# Shaping a minibinder against a Helicobacter pylori methyltransferase domain

This site on the Type II cytosine specific methyltransferase domain protein of Helicobacter pylori posed a problem of mixed chemistry. Arginines and lysines lay among tyrosines and aliphatic side chains, so a binder had to cover nonpolar surface while compensating any charged groups it shielded from water. All structures and binding outcomes described here were computed, not measured.

Target sequence: MPIISKNKPYSFIKNLEFYTIKRIKDMGSHPSQDHLNELLELFKQDLSIDLKREIASSIGRQLDDDIIYNFLKQESFKEHYMEVVYQFLRTALYKSKDMRFAKSCDDLLQYYQNENMQKMKQYYDYRHTKKPPLKIIVIKNLLY

Starting minibinder, 70 residues: MKLGIKLTDDELDVLFFAFLMGETREEIHDEIKEPVEIVAIQNGYSEEEKEKMVKRLQEVADAIIEALEQ

The predicted pose of the binder on its target:
């Protein structure tokens, strides 16, 4: 079982001001188990929509797929702003060669319906069927 | 008309994602950035390599957009 600090030192919680958008993006760009654990604890905090979105995005850029999948399983259908849910879908999409994440994509796309989710579905279908939509065929013909 | 541009599989995936998600030039340029971030992490790219990939794909996207408008 991965070690997650459930009782971070009192100073950790009081230092929420340390976590800016830039810091969260940096943690996502430099994946590590420490960063993943830290981001998971941050996501539990009552934070702004912009911070929650960025934390969700940075969790999805980490490398421990078992922990990331469990996070998506626990959080995807709780009440979140759609900006956060889009990050769950993006994470599931980028990892969707793993059938657990492919199922997460299917469940998210079925449950949430809006224009951006439908665009994400087109990309998902392209990656899994390898039958490019007309727009992609036209672009390929222009390139080659 | 053919542009004669060869792209890696990762570059093609990013480009196709951007054209499916974006409608305007600005939207397509923005939609390139996040998938390139993911590719950079997966392949261990430096920040310089990441920025070069974004710039290259934005330039290719512009060439495609111009060709489609002709």
């Amino acid at each position: 079982m991965p070690i997650i600090s459930k009782n971070k030192p009192y100073s950790f919680i009081k230092n929420l001001e340390f976590y800016t958008i830039k810091r969260i993006k940096d943690m996502g760009s430099h994946p590590s188990q420490d960063h993943l654990n830290e981001l998971l604890e941050l996501f539990k905090q009552d934070l702004s929509i912009d911070l929650k979105r960025e934390i969700a995005s940075s969790i999805g850029r980490q490398l421990d797929d078992d922990i990331i999948y469990n996070f998506l399983k626990q959080e995807s259908f709780k009440e979140h702003y759609m900006e956060v849910v889009y990050q769950f879908l993006r994470t599931a999409l980028y990892k969707s060669k793993d059938m657990r994440f492919a199922k997460s994509c299917d469940d998210l796309l079925q449950y949430y319906q809006n224009e951006n989710m439908q665009k994400m579905k087109q990309y998902y279908d392209y990656r899994h069927t390898k039958k490019p939509p007309l727009k992609i065929i036209v672009i390929k013909n222009l390139l080659y | 008309m053919k542009l004669g541009i060869k792209l890696t599989d990762d570059e093609l995936d990013v480009l196709f994602f951007a054209f499916l998600m974006g409608e305007t030039r600005e939207e397509i340029h923005d939609e390139i950035k996040e998938p390139v971030e993911i590719v950079a992490i997966q392949n261990g790219y430096s920040e310089e390599e990441k920025e070069k990939m974004v710039k290259r794909l934005q330039e290719v996207a512009d060439a495609i957009i111009e060709a489609l408008e002709q």

A script chose the mutations, building each variant on the best design so far, called the current lead. Below, residues belong to the binder unless marked as the target's.

## The N-terminal loop and helices 1 and 2

The first variant, p.Lys2Met with p.Leu12Trp, came out behind the starting design in the prediction. Lys2, in the N-terminal loop, had rested against target Tyr144, while Leu12 on helix 1 had grazed target Leu143 and Tyr144. The variant could not be placed reliably on the target, leaving the cause unresolved.

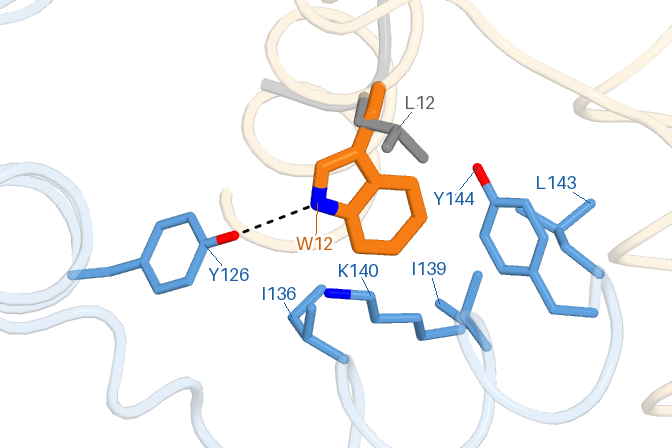
Close-up of p.Leu12Trp, with the old side chain gray, the new one orange and target residues, including Leu143 and Tyr144, blue. Throughout, dashed lines are the polar contacts of just the one model drawn; the text counts only contacts that most of the models share.

Pairing p.Met21Asp with p.Glu34Asp also underperformed in silico. On helix 1, Met21 had lain against target Lys119 and Met120, whereas Asp21 only brushed that lysine. On helix 2, Asp34 preserved the salt bridges to target Arg61 and Arg90. Lost nonpolar contact at position 21 therefore seemed the likelier cause, although neither mutation was tested alone.

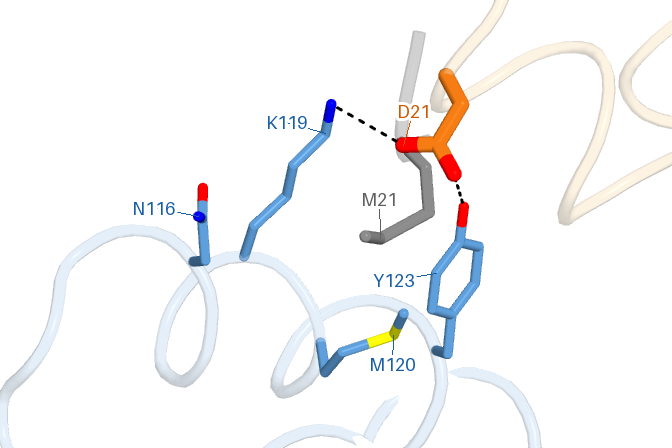
The p.Met21Asp mutation beside target Lys119, Met120 and Tyr123.

With p.Glu37Phe and p.Gln42Thr, both on helix 2, predicted affinity was about unchanged. Phe37 traded a hydrogen bond to target Ser29 for packing against it and stayed in contact with target Arg61, perhaps an even exchange. Neither residue at position 42 engaged the target steadily. The starting design remained the current lead.

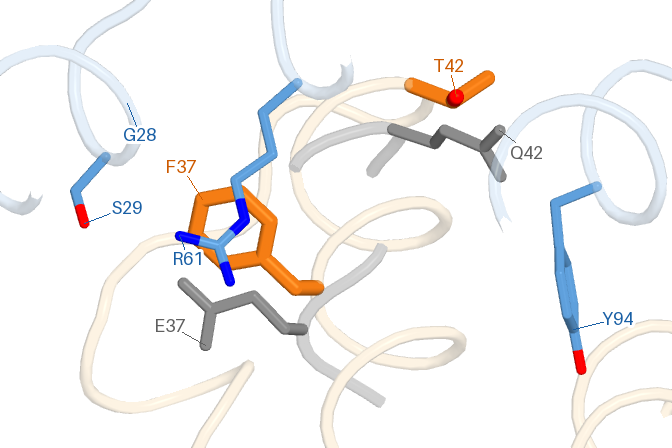
Mutations p.Glu37Phe and p.Gln42Thr with target Ser29, Arg61 and Tyr94.

## Helix 1 and the surrounding contacts

The combination of p.Lys2Arg, p.Phe16Asp, p.Ile64Lys and p.Ala67Gly was expected to reduce affinity. Phe16 had touched target Tyr126, Ile136, Ile139 and Lys140, and on helix 3, Ile64 and Ala67 had together covered target Ile139, Leu142 and Leu143. No dependable bound structure emerged. Putting charges against this largely hydrophobic surface was plausibly costly, though no single mutation could be blamed.

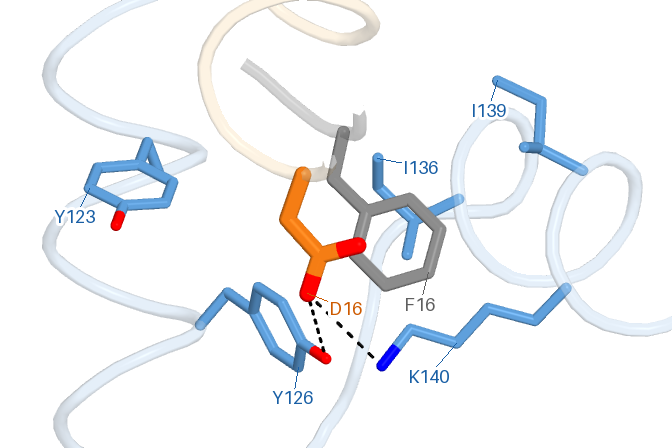
The p.Phe16Asp mutation among target Tyr126, Ile136, Ile139 and Lys140.

A variant carrying p.Met21Gln and p.Val39Thr outperformed the starting design in silico. Gln21 kept methionine's contacts with target Lys119 and Met120 and added backbone-involving hydrogen bonds with that lysine. Thr39 on helix 2 just reached target Tyr94, where valine had made no steady contact, and Leu12 settled against target Tyr144. The hydrogen bonds may have supplied the gain, but the mutations were not separated. Both were carried forward in the current lead.

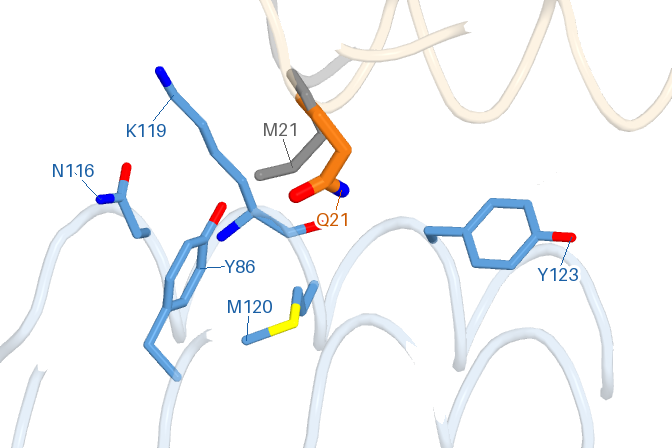
The p.Met21Gln mutation with target Lys119, Met120 and Tyr123.

Predicted affinity was far lower after p.Gln21Arg, p.Glu31His, p.Lys50Asn and p.Ala67Gly. In the current lead, Gln21 bonded to target Lys119, Glu31 on helix 2 paired with target Arg90, Lys50 on helix 3 skimmed target Ser29, and Ala67 met target Leu142. The variant's placement was too uncertain to interpret. Adding arginine and removing an acid beside basic target residues may have created an electrostatic mismatch.

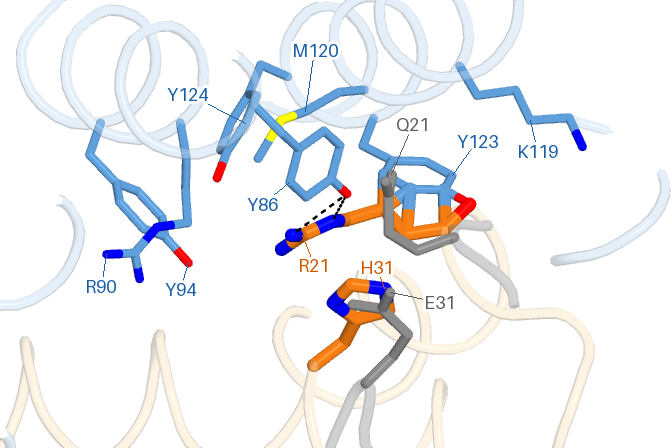
Mutations p.Gln21Arg and p.Glu31His near target Arg90, Lys119 and Met120.

Together, p.Phe16Ala, p.Gln21Phe, p.Glu23Asp and p.Glu37Asp came out far ahead in the prediction, and all four entered the current lead. Phe21 retained target Lys119 and Met120 while extending to target Arg90 and Tyr123, a setting suited to a flat ring that can lie against both aromatic rings and the hydrocarbon stems of basic residues. Asp37 kept the hydrogen bond to target Ser29 and gained a salt bridge with target Arg61, as Glu34 lost its own bridge to that arginine.

Ala16 gave up target Ile139 and Lys140 but still touched target Tyr126 and Ile136. Nearby, Asp13 gained a hydrogen bond and packing with that tyrosine, and Leu12 shifted from target Tyr144 to Lys140, suggesting that less bulk let helix 1 seat differently. In the loop, Asp23 preserved a salt bridge to target Lys119, though it lay near the like-charged target Glu115. The gain could not be assigned to any one mutation.

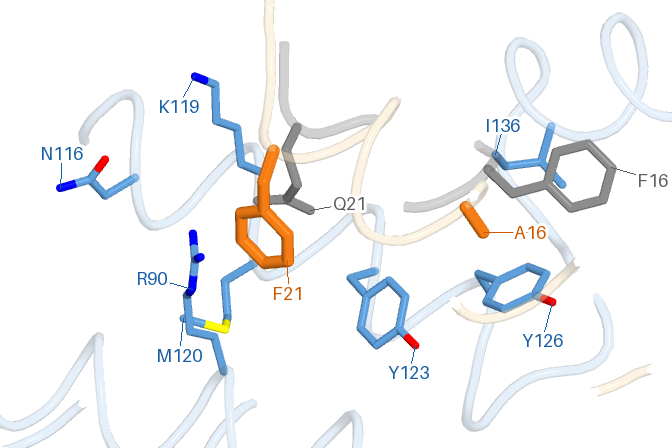
Mutations p.Gln21Phe and p.Phe16Ala with target Arg90, Met120, Tyr123, Tyr126 and Ile136.

## Along the target's tyrosines

The set p.Asp13Ser, p.Ile41Leu, p.Gln42Ile and p.Lys50Tyr greatly underperformed the current lead in silico. Ser13 hydrogen-bonded to target Tyr126 and Arg127 but lacked the charge for aspartate's salt bridge to the latter. Positions 42 and 50 lost hydrogen bonds to the target backbone at Lys95 and Ser29, respectively, and Asp37 also let go of that serine. New packing by Leu41 and Ile42 apparently did not repay these polar losses.

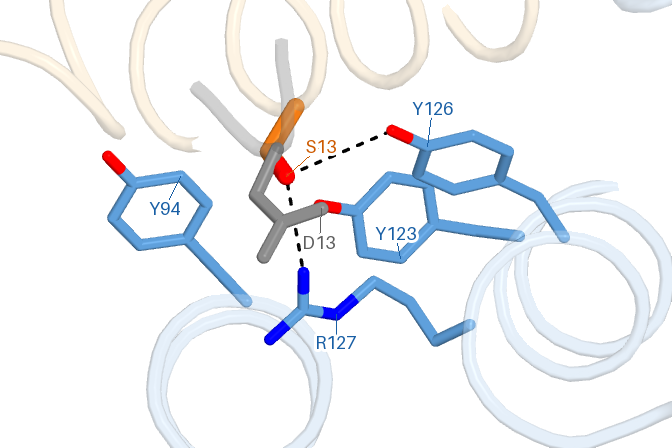
The p.Asp13Ser mutation beside target Tyr126 and Arg127.

Introducing p.Phe21Met, p.Asp37Glu, p.Asn43Arg and p.Tyr45Trp was expected to reduce affinity sharply. Met21 lacked the ring's contacts with target Arg90 and Tyr123, Glu37 made no salt bridge to target Arg61, and Asp13 lost target Tyr126. Positions 43 and 45 had no lasting target contact before or after, which pointed toward the two reversions to starting residues.

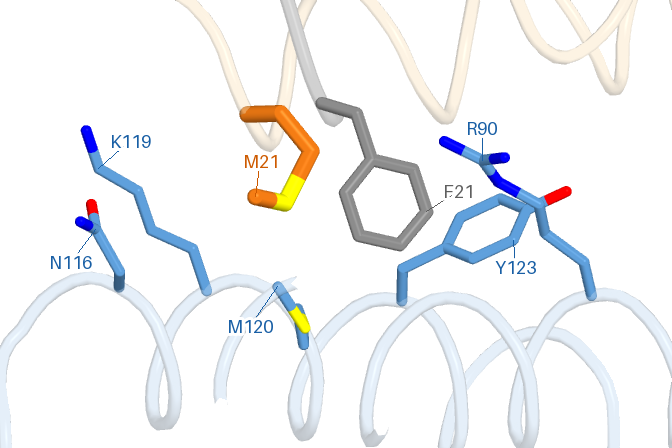
The p.Phe21Met mutation among target Arg90, Lys119, Met120 and Tyr123.

The pair p.Leu20Ala and p.Glu34Leu fell far behind in the prediction. Leu20 on helix 1 had nestled among target Gln122, Tyr123, Pro133 and Ile136, of which alanine reached only the tyrosine. Leu34 still touched target Arg61 but could not reproduce glutamate's hydrogen bonds to target Gln87 and Thr91 or its salt bridge to target Arg90. Either the lost packing or the broken polar network could have accounted for the drop.

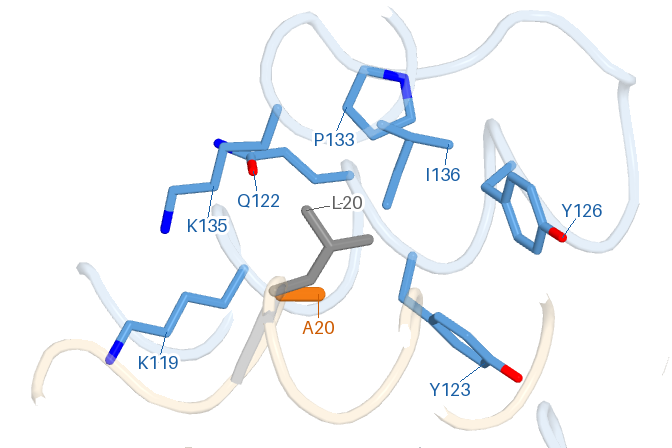
The p.Leu20Ala mutation with target Gln122, Tyr123, Pro133 and Ile136.

For p.Ala16Leu with p.Lys50Thr, predicted affinity was much lower. Leu16 added contact with target Ile139, yet Asp13 lost its hydrogen bond to target Tyr126, Leu12 left target Lys140, and Leu3 left target Leu143. Thr50 also dropped the bond to the backbone of target Ser29. The larger residue at position 16 may have gained local contact at its neighbors' expense.

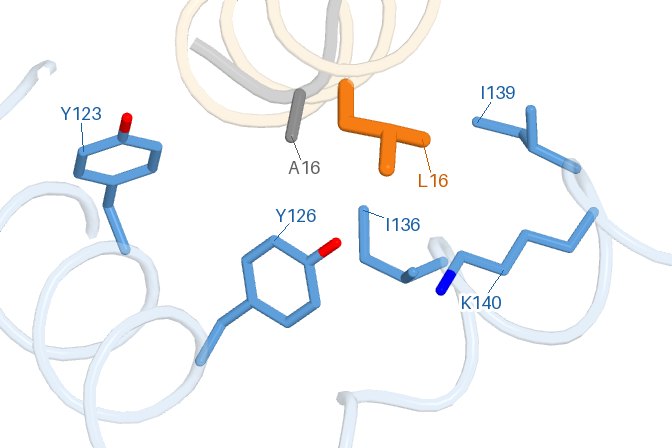
The p.Ala16Leu mutation near target Tyr126, Ile136 and Ile139.

A variant combining p.Phe17Ile, p.Leu20Phe, p.Asp23Glu and p.Ile38Val underperformed by a wide margin in silico. Phe17 on helix 1 had sat against target Arg90, Tyr94 and Tyr123, and Ile38 on helix 2 against target Arg61, Tyr94 and Lys95. Without a trustworthy bound structure, contacts could not explain the result. Each mutation preserved hydrophobic or acidic character, so shape may have mattered here.

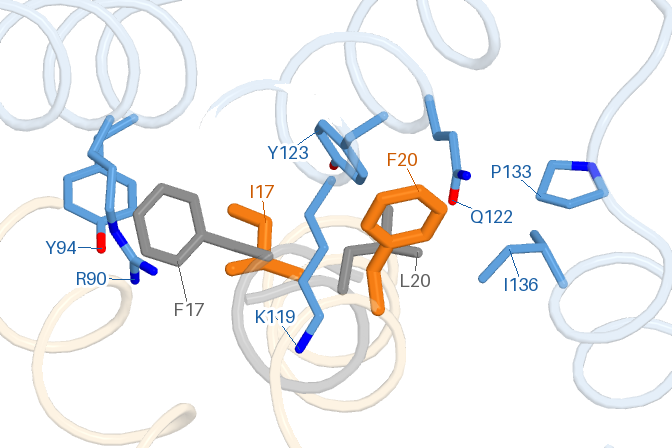
Mutations p.Leu20Phe and p.Phe17Ile with target Arg90, Tyr94, Tyr123 and Ile136.

## The target's arginines and their neighbors

With p.Phe17Trp, p.Glu31Lys, p.Asp37Gln and p.Lys50Gln, the design came out far behind in the prediction. Trp17 kept phenylalanine's partners, but Phe21 lost target Arg90 and Tyr123, possibly through crowding. The charge reversal at position 31 removed a salt bridge to target Arg90, neutral Gln37 offered target Arg61 only a hydrogen bond, and Gln50 disengaged. Poorer pairing with the arginines was a plausible contributor.

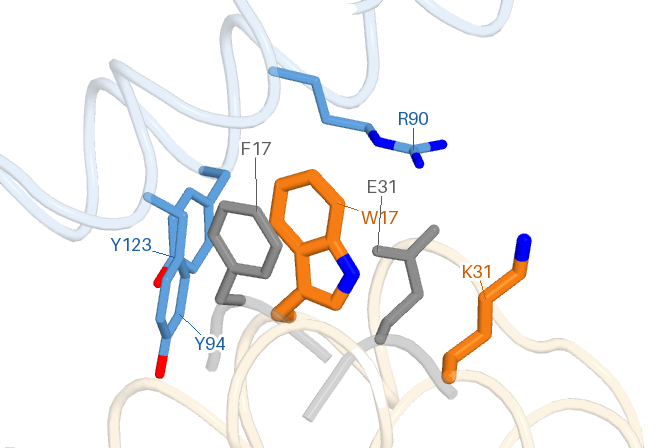
Mutations p.Phe17Trp and p.Glu31Lys beside target Arg90, Tyr94 and Tyr123.

A large reduction in affinity was expected from p.Ala16Ile with p.Pro35Trp. Ile16 reached no more target residues than alanine had, while Trp35 on helix 2 kept target Tyr94 and added target Arg90. Leu3, Leu12 and Asp13 all lost contacts, much as they had with Leu16. That repetition suggested a steric limit at position 16, although both variants carried a second mutation.

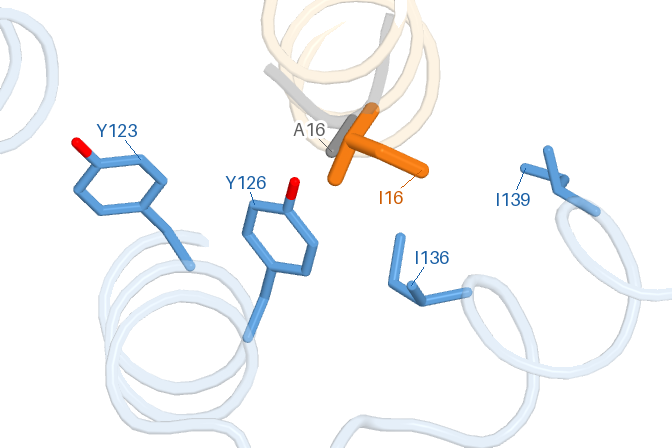
The p.Ala16Ile mutation with target Tyr123, Tyr126 and Ile136.

The mutations p.Asp23Glu, p.Val36Ala, p.Asp37Glu and p.Asn43Arg together lowered predicted affinity. Glu23 retained the salt bridge to target Lys119, and positions 36 and 43 remained without steady partners. Glu37 still bonded to target Ser29 but lost target Arg61, and Glu47 on helix 3 lost a hydrogen bond to target His30. The extra methylene at position 37 may have misplaced its carboxylate.

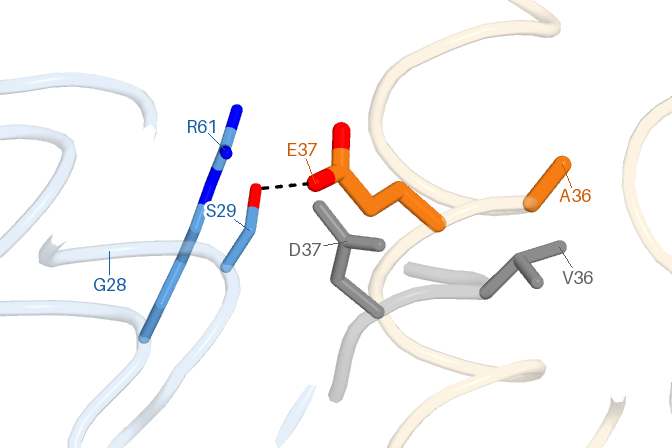
Mutations p.Asp37Glu and p.Val36Ala near target Gly28, Ser29 and Arg61.

Combining p.Asp13Tyr, p.Glu31Trp, p.Asp37Glu and p.Ile38Met left the variant far behind in the prediction. Tyr13 lay against target Tyr123, Tyr126 and Arg127, but the salt bridges from positions 13, 31 and 37 were gone. Met38 kept only target Tyr94, and Phe17 and Leu20 lost some packing. Aromatic bulk seemed a poor substitute for well-placed acids.

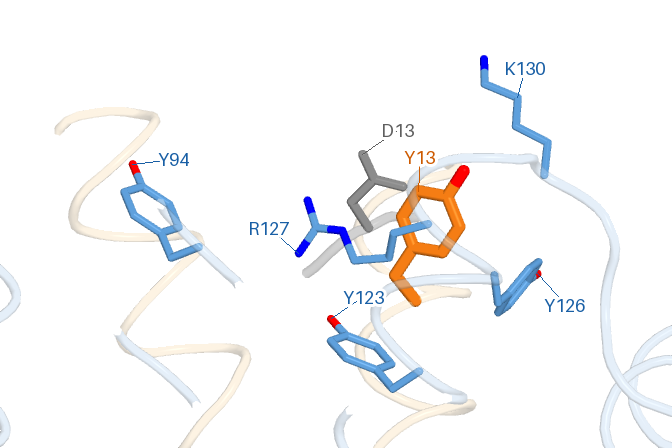
The p.Asp13Tyr mutation among target Tyr123, Tyr126 and Arg127.

## The whole interface

The best design overall was the seventh variant, whose predicted affinity was far higher than the start's and whose interface was modelled with confidence. It carried p.Phe16Ala, p.Met21Phe (by way of glutamine), p.Glu23Asp, p.Glu37Asp and p.Val39Thr.

Final sequence: MKLGIKLTDDELDVLAFAFLFGDTREEIHDEIKEPVDITAIQNGYSEEEKEKMVKRLQEVADAIIEALEQ

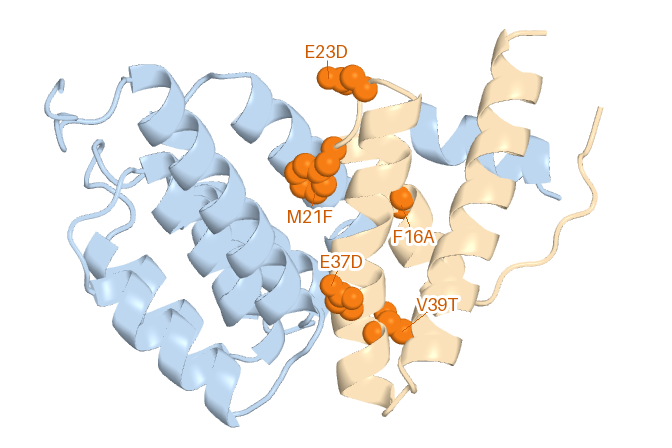
The final complex, with the target pale blue, the binder pale orange and side chains that differ from the start as orange spheres.

Because every variant changed several residues, the preferences at individual positions remained inferences. The predictions favored a closely fitted nonpolar center: small Ala16 beside target Tyr126 and Ile136, Phe17, Leu20 and Phe21 around target Tyr123, and Ile38 against target Tyr94. At one edge, the backbone of residues 3 to 5 hydrogen-bonded to target Leu142 and Leu143, while Ile64, Ala67 and Leu68 supplied hydrophobic cover.

Around that center, the predictions favored acids facing the target's basic residues: Asp13 for target Arg127, Asp23 for target Lys119, Glu31 and Glu34 for target Arg90, and the short Asp37 for target Arg61. Gln42 and Lys50 added hydrogen bonds to the target backbone. The predictions disfavored variants that put bulk at position 16, placed charge at 16, 21 or 64, resized Phe17 or Leu20, lengthened Asp37, or replaced the acids salt-bridged to the target's arginines with neutral or positive side chains.